# Reshaping a nanobody against a nucleotidyl transferase domain

The starting design is a 126-residue nanobody that rests its third binding loop, CDR3, against a polymerase nucleotidyl transferase domain-containing protein from Desulfuromonadales. The structures and binding outcomes here are all computed, not measured, and may be mistaken.

Target sequence, possibly one domain of the protein: MPLSAGDRALALELKERLAGLGELVEFRVFGPRLRGDEARDMDVWAVFATVDGTLQMQVDAACIAVGFENGVTLCPLISSQNEASSPDAPPIVQKIRSEGVQI

Starting nanobody: QVQLQESGGGLVQAGGSLRLSCAASERTPNIILMGWFRQGPGKEREFAAAISLGDGSTYYADSVKGRFTISRDNDKNTVYLQMNSLKPDDTAVYYCAARAFTLYSTRYNPLLFSYWGQGTQVTVSS

This is the structural model for those sequences.
């Protein structure tokens, strides 16, 4: 299902915050928001060039802040570029790339 | 290439105990979480328990909390699931799983796990 204008605007706001934290390579919305408007959660997948524990904590903080401001629970999944392109990448990566909305 | 091997399944009477083991064939620096899923007859594979290989934090499905304990052998990339007070509803194939990617979610979806064992049958009789 297409992403609503409001959800796209929210996703763009989050993307801009995350791009300030590291080299953001790919950013997609996936999961329940794409299936209907009754979901309280917005799942996002953010691929950075590299990921460490500090970046992960910063992404969490950004998701909490943006989510609080907008009344939405933002649920991040983050990957490094190498992990996202690995043959060992978990199946959800292929699902997000095929079904998720690139922002 | 990581391979996971489960052991310790079998038949047990209700109220009894079993201990499952899962050994990884090699350690990679990218494995951050190991755990157990289970699939009962006619059901979908569901999360049971997981342990972080970083800080040792443990996570349990509500259905097993208080009865199952996940633990880890630091030297061998081996995790254990101690299952106590077993019920017929615990009958399932138990799968060891490992995740190489960072994940932020309280939900443990099987699609988030890169490596899986072949499964070991646990049968709990009345």
């Amino acid at each position: 299902m297409p992403l609503s204008a409001g959800d796209r605007a929210l996703a763009l706001e989050l993307k801009e915050r995350l791009a300030g934290l590291g080299e953001l390579v790919e950013f997609r919305v996936f999961g329940p928001r794409l299936r209907g408007d009754e979901a309280r959660d917005m799942d996002v997948w953010a691929v950075f060039a590299t990921v460490d524990g500090t970046l992960q904590m910063q992404v969490d903080a950004a998701c909490i802040a943006v989510g609080f401001e907008n009344g939405v629970t933002l649920c991040p999944l983050i990957s490094s570029q190498n992990e996202a392109s690995s043959p060992d990448a978990p199946p959800i990566v292929q699902k997000i790339r095929s079904e998720g909305v690139q922002i | 290439q990581v391979q996971l091997q489960e052991s310790g399944g079998g038949l047990v009477q209700a109220g009894g105990s079993l201990r499952l083991s899962c050994a990884a064939s090699e350690r990679t620096p990218n494995i951050i979480l190991m755990g157990w899923f289970r699939q009962g007859p006619g059901k979908e594979r569901e999360f049971a328990a997981a342990i972080s290989l970083g800080d040792g934090s443990t996570y349990y499905a509500d259905s097993v909390k208080g009865r199952f304990t996940i633990s880890r052998d630091n030297d061998k990339n081996t995790v254990y699931l101690q299952m106590n007070s077993l019920k017929p509803d615990d009958t399932a194939v138990y799968y060891c799983a490992a995740r190489a990617f960072t994940l932020y979610s309280t939900r443990y979806n099987p699609l988030l796990f890169s490596y899986w064992g072949q499964g070991t049958q646990v049968t709990v009789s009345s």

Numbering runs sequentially along each chain, with no antibody scheme. Nanobody Phe101 lies against target Glu83 and Pro90, and Tyr104 against target Gln56. The loop's Leu103, Leu111 and Leu112 cover a greasy patch that includes target Leu77 and Ile92. Nanobody Arg107 forms a salt bridge with target Asp43, while Ser114 and Tyr115 hydrogen-bond to target Asp88.

Each step makes substitutions in the current lead, the best design so far, and is compared with it. All are in CDR3 unless noted.

## Step 1: Leu112Phe

Problem: What happens when leucine gives way to an aromatic ring?

Solution: Leu112Phe is predicted to bind more tightly and becomes the current lead. Both side chains touch target Leu77 and Ile92, so the broader ring probably covers the same hydrophobic patch more fully.

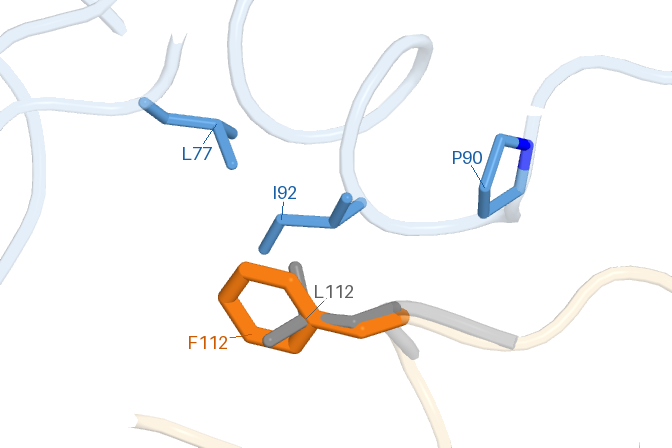
Leu112Phe beside target Leu77, Pro90 and Ile92, with the old side chain gray, the new one orange and target residues blue. Each close-up shows one of several predicted models, with close polar atoms joined by dashes; the text counts only contacts that most of the models share.

## Step 2: Ala100Lys + Phe112Leu + Tyr115Val

Problem: How does an added charge fare alongside two smaller side chains?

Solution: The modelled interaction gets much weaker, with no reliable placement on the target. Ala100 only grazed target Glu83, but Phe112 covered the greasy patch, and valine cannot supply Tyr115's hydrogen bond to target Asp88. Any of the three could contribute.

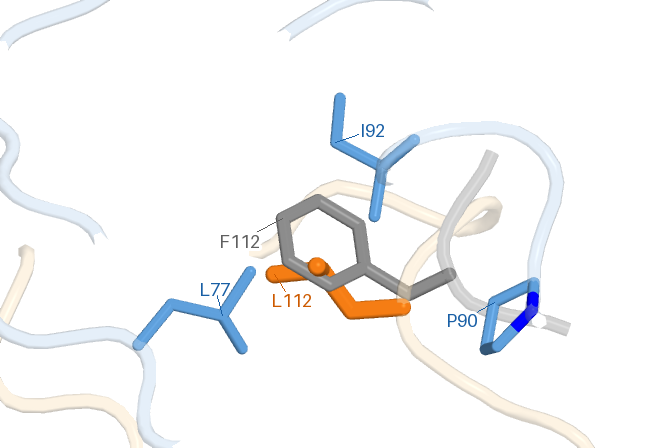
Phe112Leu with target Leu77, Pro90 and Ile92.

## Step 3: Thr102Tyr

Problem: What does moving a hydroxyl onto a large ring do?

Solution: Thr102Tyr is predicted to impair binding and is dropped. Threonine hydrogen-bonds to target Glu83, whereas tyrosine simply leans on Glu83 and Val51. With these loop neighbours, the extra surface apparently does not repay the lost bond.

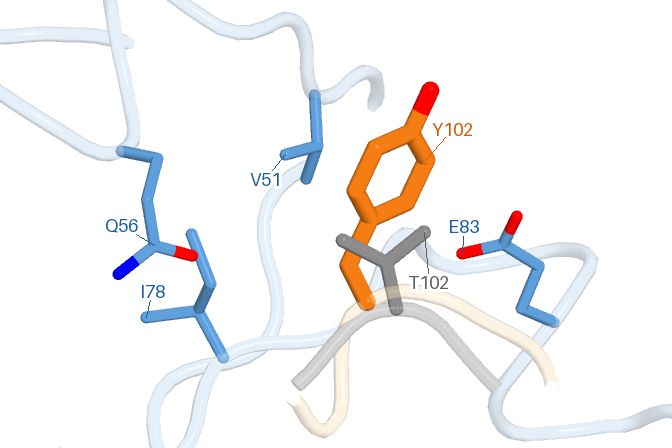
Thr102Tyr among target Val51, Gln56, Ile78 and Glu83.

## Step 4: Phe101Leu

Problem: How does leucine compare with phenylalanine here?

Solution: This variant is predicted to bind more weakly, so Phe101 stays. Leucine still meets target Ser79, Glu83 and Pro90 but misses Ala89 and Val93, suggesting that the ring's reach helps in this arrangement.

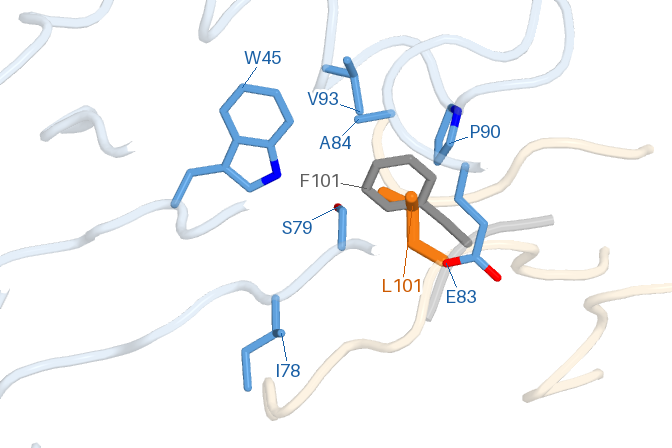
Phe101Leu near target Ser79, Glu83, Pro90 and Val93.

## Step 5: Thr102Tyr + Leu103Ala + Tyr104His

Problem: What if position 102 grows while its neighbours shrink?

Solution: The modelled interaction gets stronger, and all three substitutions enter the current lead. The nanobody repositions. Tyr102 trades threonine's bond to target Glu83 for one to Ser79, and touches target Pro90 and Val93 as Phe101 leaves target Ala89 and Pro90. Ala103 gives up target Leu77, while His104 keeps target Gln56 but loses Asp60 and Ile78. Since Thr102Tyr alone fared worse, the smaller neighbours may let the ring settle differently.

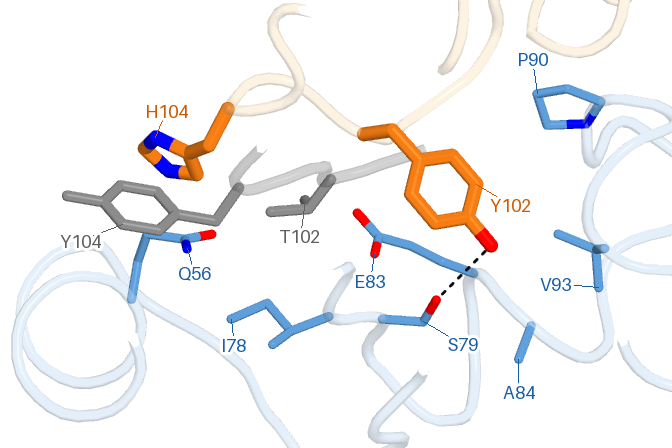
Thr102Tyr and Tyr104His with target Gln56, Ser79, Pro90 and Val93.

## Step 6: Phe101Asn + Tyr102Ala + Phe112Met

Problem: What follows from replacing three aromatic residues together?

Solution: Binding is predicted to be far weaker, and no convincing complex forms. Phe101 lay against target Glu83 and Ser86, Tyr102 bonded to target Ser79, and Phe112 covered target Leu77 and Ile92. Smaller or more flexible replacements probably surrender too much fitted surface.

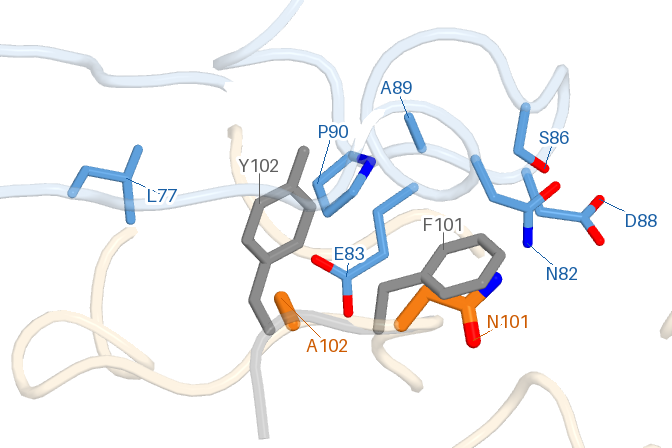
Phe101Asn and Tyr102Ala, overlaid on the earlier pose, near target Glu83, Ser86 and Pro90.

## Step 7: Ala100Tyr + His104Thr + Leu111Ile

Problem: How do a new ring and two beta-branched residues fare?

Solution: The trio is predicted to impair binding severely, leaving the nanobody's position uncertain. Ala100 sat against target Asp88, where tyrosine might be crowded, and His104 touched target Gln56. Leu111 shared a backbone hydrogen bond with target Ile92, which isoleucine's branching could disturb. These effects cannot be separated.

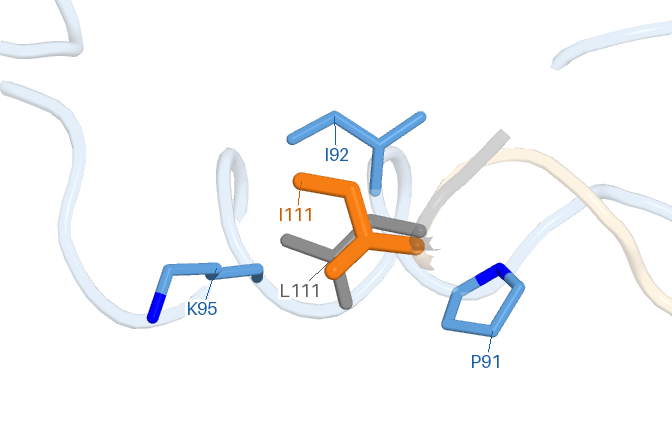
Leu111Ile, overlaid on the earlier pose, with target Pro91, Ile92 and Lys95.

## Step 8: Leu111Phe + Tyr115Trp

Problem: What does extra bulk late in the loop do?

Solution: This pair is predicted to bind much more weakly, and no dependable docking emerges. Phenylalanine may be too large where Leu111 nestled against target Ile92 and Lys95. Tryptophan lacks the hydroxyl that tyrosine can offer target Asp88.

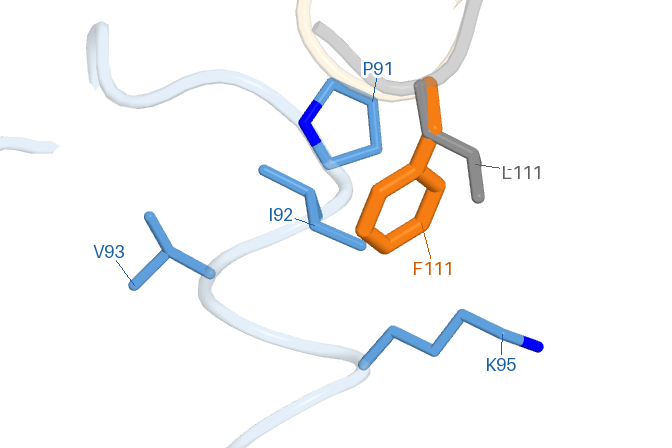
Leu111Phe, overlaid on the earlier pose, beside target Pro91, Ile92, Val93 and Lys95.

## Step 9: Asn30Gln + Phe112Leu

Problem: How does a longer amide in CDR1 combine with leucine at 112?

Solution: The modelled interaction weakens sharply and has no well-defined arrangement. Asn30 merely brushed target Asp88, so suspicion falls on removing the ring from target Leu77 and Ile92. That would agree with step 1, though glutamine may contribute.

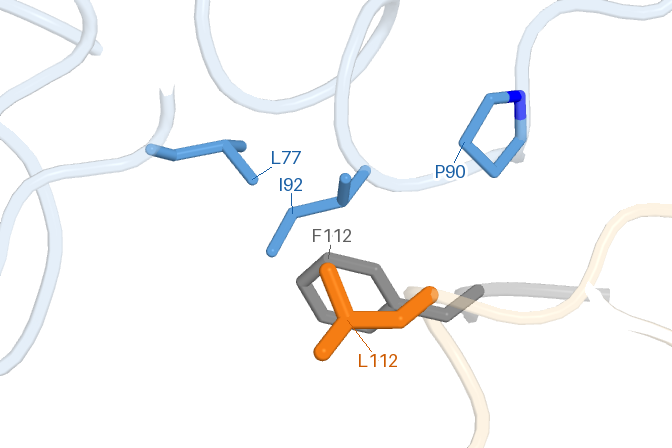
Phe112Leu against target Leu77, Pro90 and Ile92.

## Step 10: Ala100Thr + Arg107Lys

Problem: What comes of adding a hydroxyl and exchanging positive residues?

Solution: The pair is predicted to improve binding, and both are carried forward. Arginine paired with target Asp43, while lysine bridges both Asp41 and Asp43 and lies along target Cys75. Thr100 leaves alanine's contact with target Asp88 and only skims Glu83.

The nanobody also moves: Phe101 exchanges target Ser86 for Leu77, Ser79 and Pro90, and Tyr102 releases target Ser79. Better charge pairing is a plausible cause, but neither substitution is tested alone.

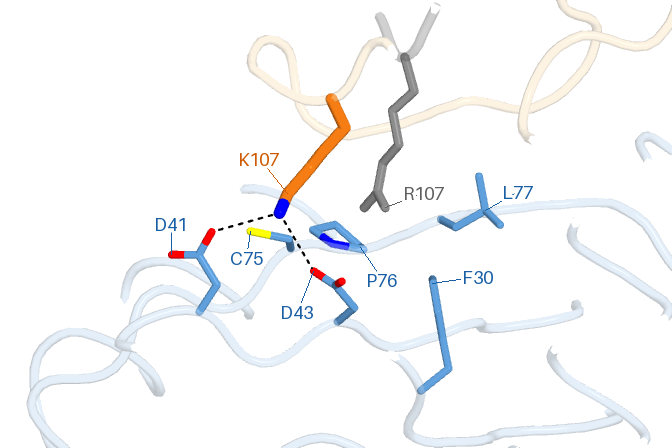
Arg107Lys with target Asp41, Asp43 and Cys75.

## Step 11: Phe101Tyr + Ser114Lys + Tyr115Arg

Problem: What do another hydroxyl and two positive charges bring?

Solution: They are predicted to impair binding greatly, with no trustworthy complex. Ser114 and Tyr115 both hydrogen-bonded to target Asp88, and opposite charge may be no substitute for that geometry. Tyr101 also adds polarity where phenylalanine touched target Trp45, Leu77 and Val93.

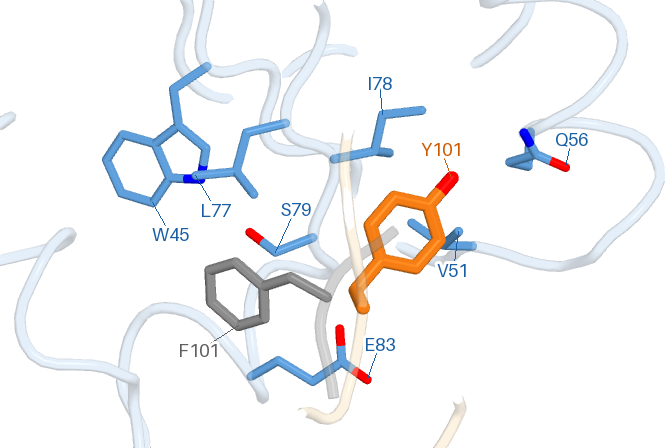
Phe101Tyr, overlaid on the earlier pose, near target Trp45, Leu77, Ser79 and Glu83.

## Step 12: Thr100Ala + Phe101Ser + Tyr102Thr

Problem: What happens when three consecutive side chains shrink?

Solution: The variant is predicted to bind far more weakly and finds no clear seat. Thr100 made little contact, but Phe101 filled a largely hydrophobic hollow, and Tyr102 lay against target Val51, Gln56 and Ile78. Serine and threonine probably cannot fill those spaces.

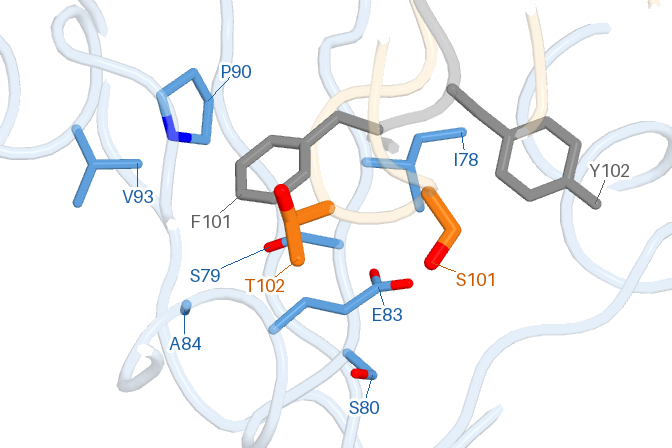
Phe101Ser and Tyr102Thr, overlaid on the earlier pose, with target Ile78, Glu83, Pro90 and Val93.

## Step 13: Thr100Val + Tyr102Met + Phe113Tyr

Problem: What if two positions turn nonpolar while another gains a hydroxyl?

Solution: The modelled interaction becomes much weaker. Positions 100 and 113 remain marginal, but Met102 only brushes the target and loses tyrosine's backbone hydrogen bond with target Ile78. Phe101 slips off target Leu77, Ser79 and Val93. New contacts, from Phe101 to target Asp88 and His104 to target Leu77, apparently cannot compensate.

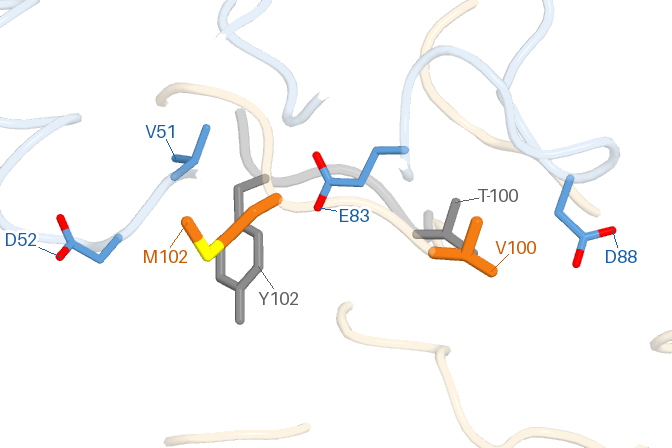
Tyr102Met and Thr100Val near target Val51, Glu83 and Asp88, with the old binder laid onto the new pose.

## Step 14: Asn30Ser

Problem: What does a shorter polar residue in CDR1 do?

Solution: Predicted binding is essentially unchanged, and the current lead keeps Asn30. Either side chain just grazes target Glu83, consistent with a peripheral position.

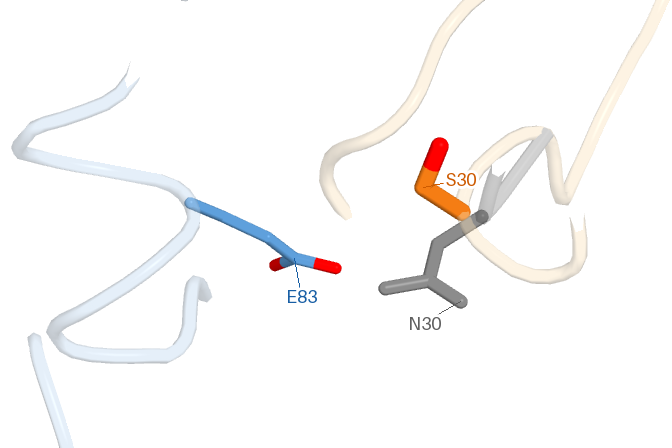
Asn30Ser near target Glu83.

## Step 15: Tyr102His + Phe113Ile + Tyr115Asn

Problem: How does the loop respond to three smaller side chains?

Solution: This combination is predicted to weaken binding heavily, leaving the docking unresolved. Phe113 had scant contact with target Pro90 and Pro91. Likelier causes are changing Tyr102, which lay along target Ile78, and Tyr115, whose bond to target Asp88 asparagine may be too short to reproduce.

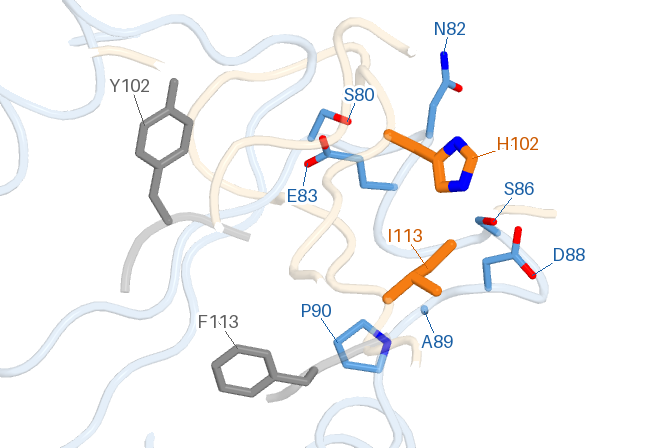
Tyr102His and Phe113Ile, overlaid on the earlier pose, near target Glu83, Asp88 and Pro90.

## Step 16: Phe101Leu + Tyr108Phe + Leu111Asp

Problem: How does a negative charge fare alongside two trimmed side chains?

Solution: The design is predicted to bind more tightly and becomes the current lead, with all three substitutions. Asp111 preserves leucine's backbone hydrogen bond with target Ile92, touches Pro91 and adds a salt bridge to target Lys95. Leu101 keeps target Leu77, Glu83 and Pro90 but loses Trp45, Ser79 and Val93. Neither residue at 108 consistently reaches the target. Phe101Leu alone hurt in step 4, so the salt bridge is the likeliest explanation, though it is not isolated.

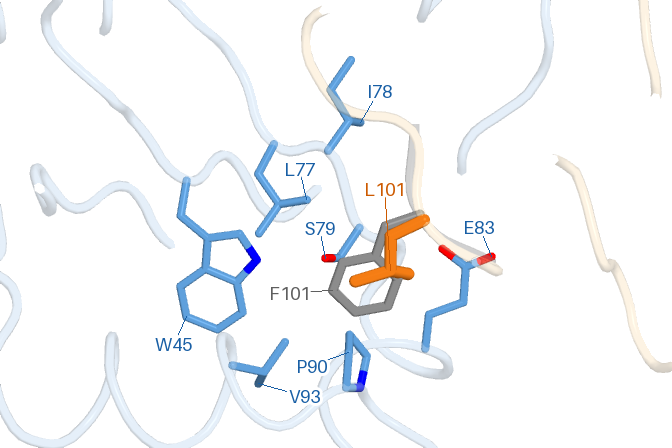
Phe101Leu with target Trp45, Leu77, Glu83, Pro90 and Val93.

## Step 17: Leu101Tyr + His104Tyr

Problem: What difference do two tyrosines make?

Solution: Together they are predicted to impair binding substantially. Tyr101 nevertheless adds contact with target Ser79 and Val93 and hydrogen-bonds to the backbone of target Glu83 and Ala84. Tyr104 retains histidine's backbone bond with target Pro76 but loses Cys75. The contacts do not explain so large a decline.

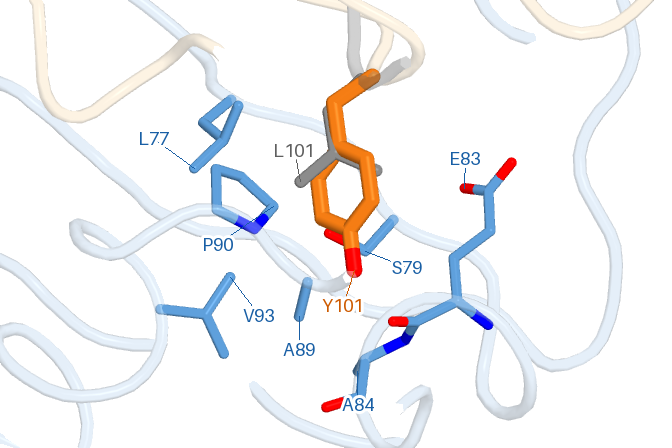
Leu101Tyr among target Leu77, Ser79, Glu83, Ala84 and Val93.

## Step 18: Thr100Asp + Phe112Leu + Ser114Leu

Problem: What results from an acid and two leucines?

Solution: The modelled interaction gets far weaker, with no credible placement. Aspartate could be repelled by target Glu83, which Thr100 skimmed. Leu112 removes the ring from target Phe30, Leu77 and Ile92, and Leu114 lacks serine's hydroxyl for bonding to the backbone of target Asp88.

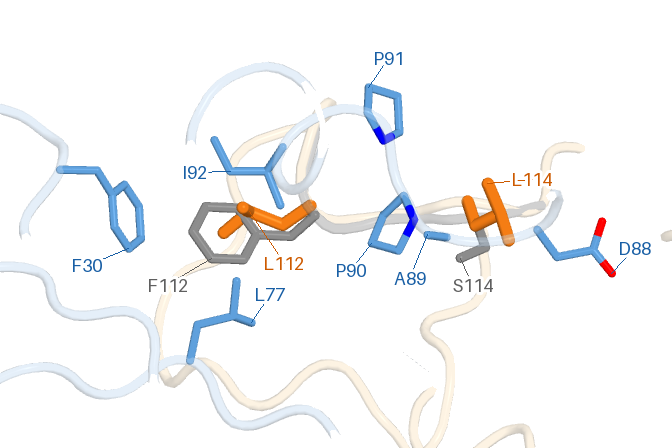
Phe112Leu and Ser114Leu, overlaid on the earlier pose, with target Phe30, Leu77, Asp88 and Ile92.

## Step 19: Tyr102His + Ser114Lys

Problem: How does a smaller ring pair with a long, positive side chain?

Solution: The variant is predicted to bind much more weakly. His102 preserves tyrosine's contacts, including hydrogen bonds to target Asp60 and Ile78. Lys114 rests against target Asp88 and Pro90 without serine's hydrogen bond, and Tyr115 loses its hold on Asp88 too. That points toward the lysine, without proving it.

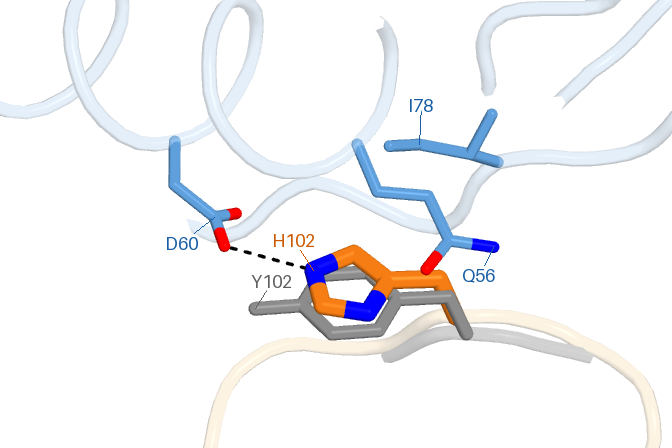
Tyr102His with target Gln56, Asp60 and Ile78.

## The final design

The step 16 design is the best overall, predicted to bind far more tightly than the start, with a confidently modelled interface. It carries Ala100Thr + Phe101Leu + Thr102Tyr + Leu103Ala + Tyr104His + Arg107Lys + Tyr108Phe + Leu111Asp + Leu112Phe.

Final nanobody: QVQLQESGGGLVQAGGSLRLSCAASERTPNIILMGWFRQGPGKEREFAAAISLGDGSTYYADSVKGRFTISRDNDKNTVYLQMNSLKPDDTAVYYCAARTLYAHSTKFNPDFFSYWGQGTQVTVSS

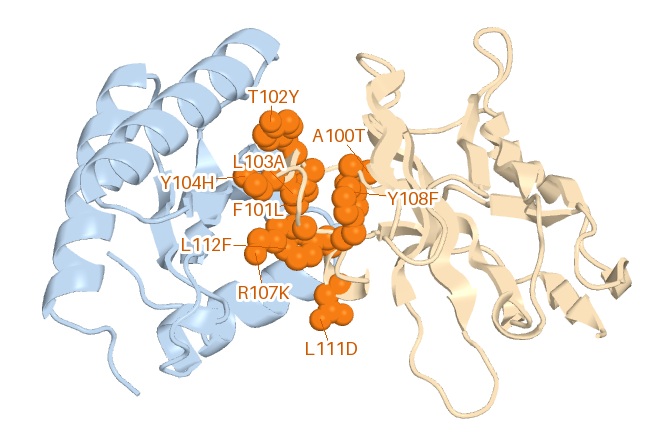
The final complex, with the target pale blue, the nanobody pale orange and side chains that differ from the start as orange spheres.

## What this target wants

The predictions favor a hydrophobic centre with matched charges around it. Nanobody Phe112, the only gain isolated by a single substitution, covers target Phe30, Leu77 and Ile92. Position 101 suits phenylalanine or, in the final setting, leucine near target Leu77 and Pro90. Nanobody Tyr102 and His104 make backbone bonds to the target strand at Ile78 and Pro76, with Tyr102 also bonding to target Asp60.

At the edges, the models favor Lys107 facing target Asp41 and Asp43, Asp111 facing target Lys95, and the hydroxyl-bearing Ser114 and Tyr115 holding target Asp88.

They argue against removing the ring at 112, putting polar residues at 101, shrinking Tyr102, or replacing Ser114 or Tyr115, although most of that evidence comes from combined substitutions. Neither extra contacts nor a nearby opposite charge guarantees a predicted gain, and a side chain's value can depend on its neighbours in the loop.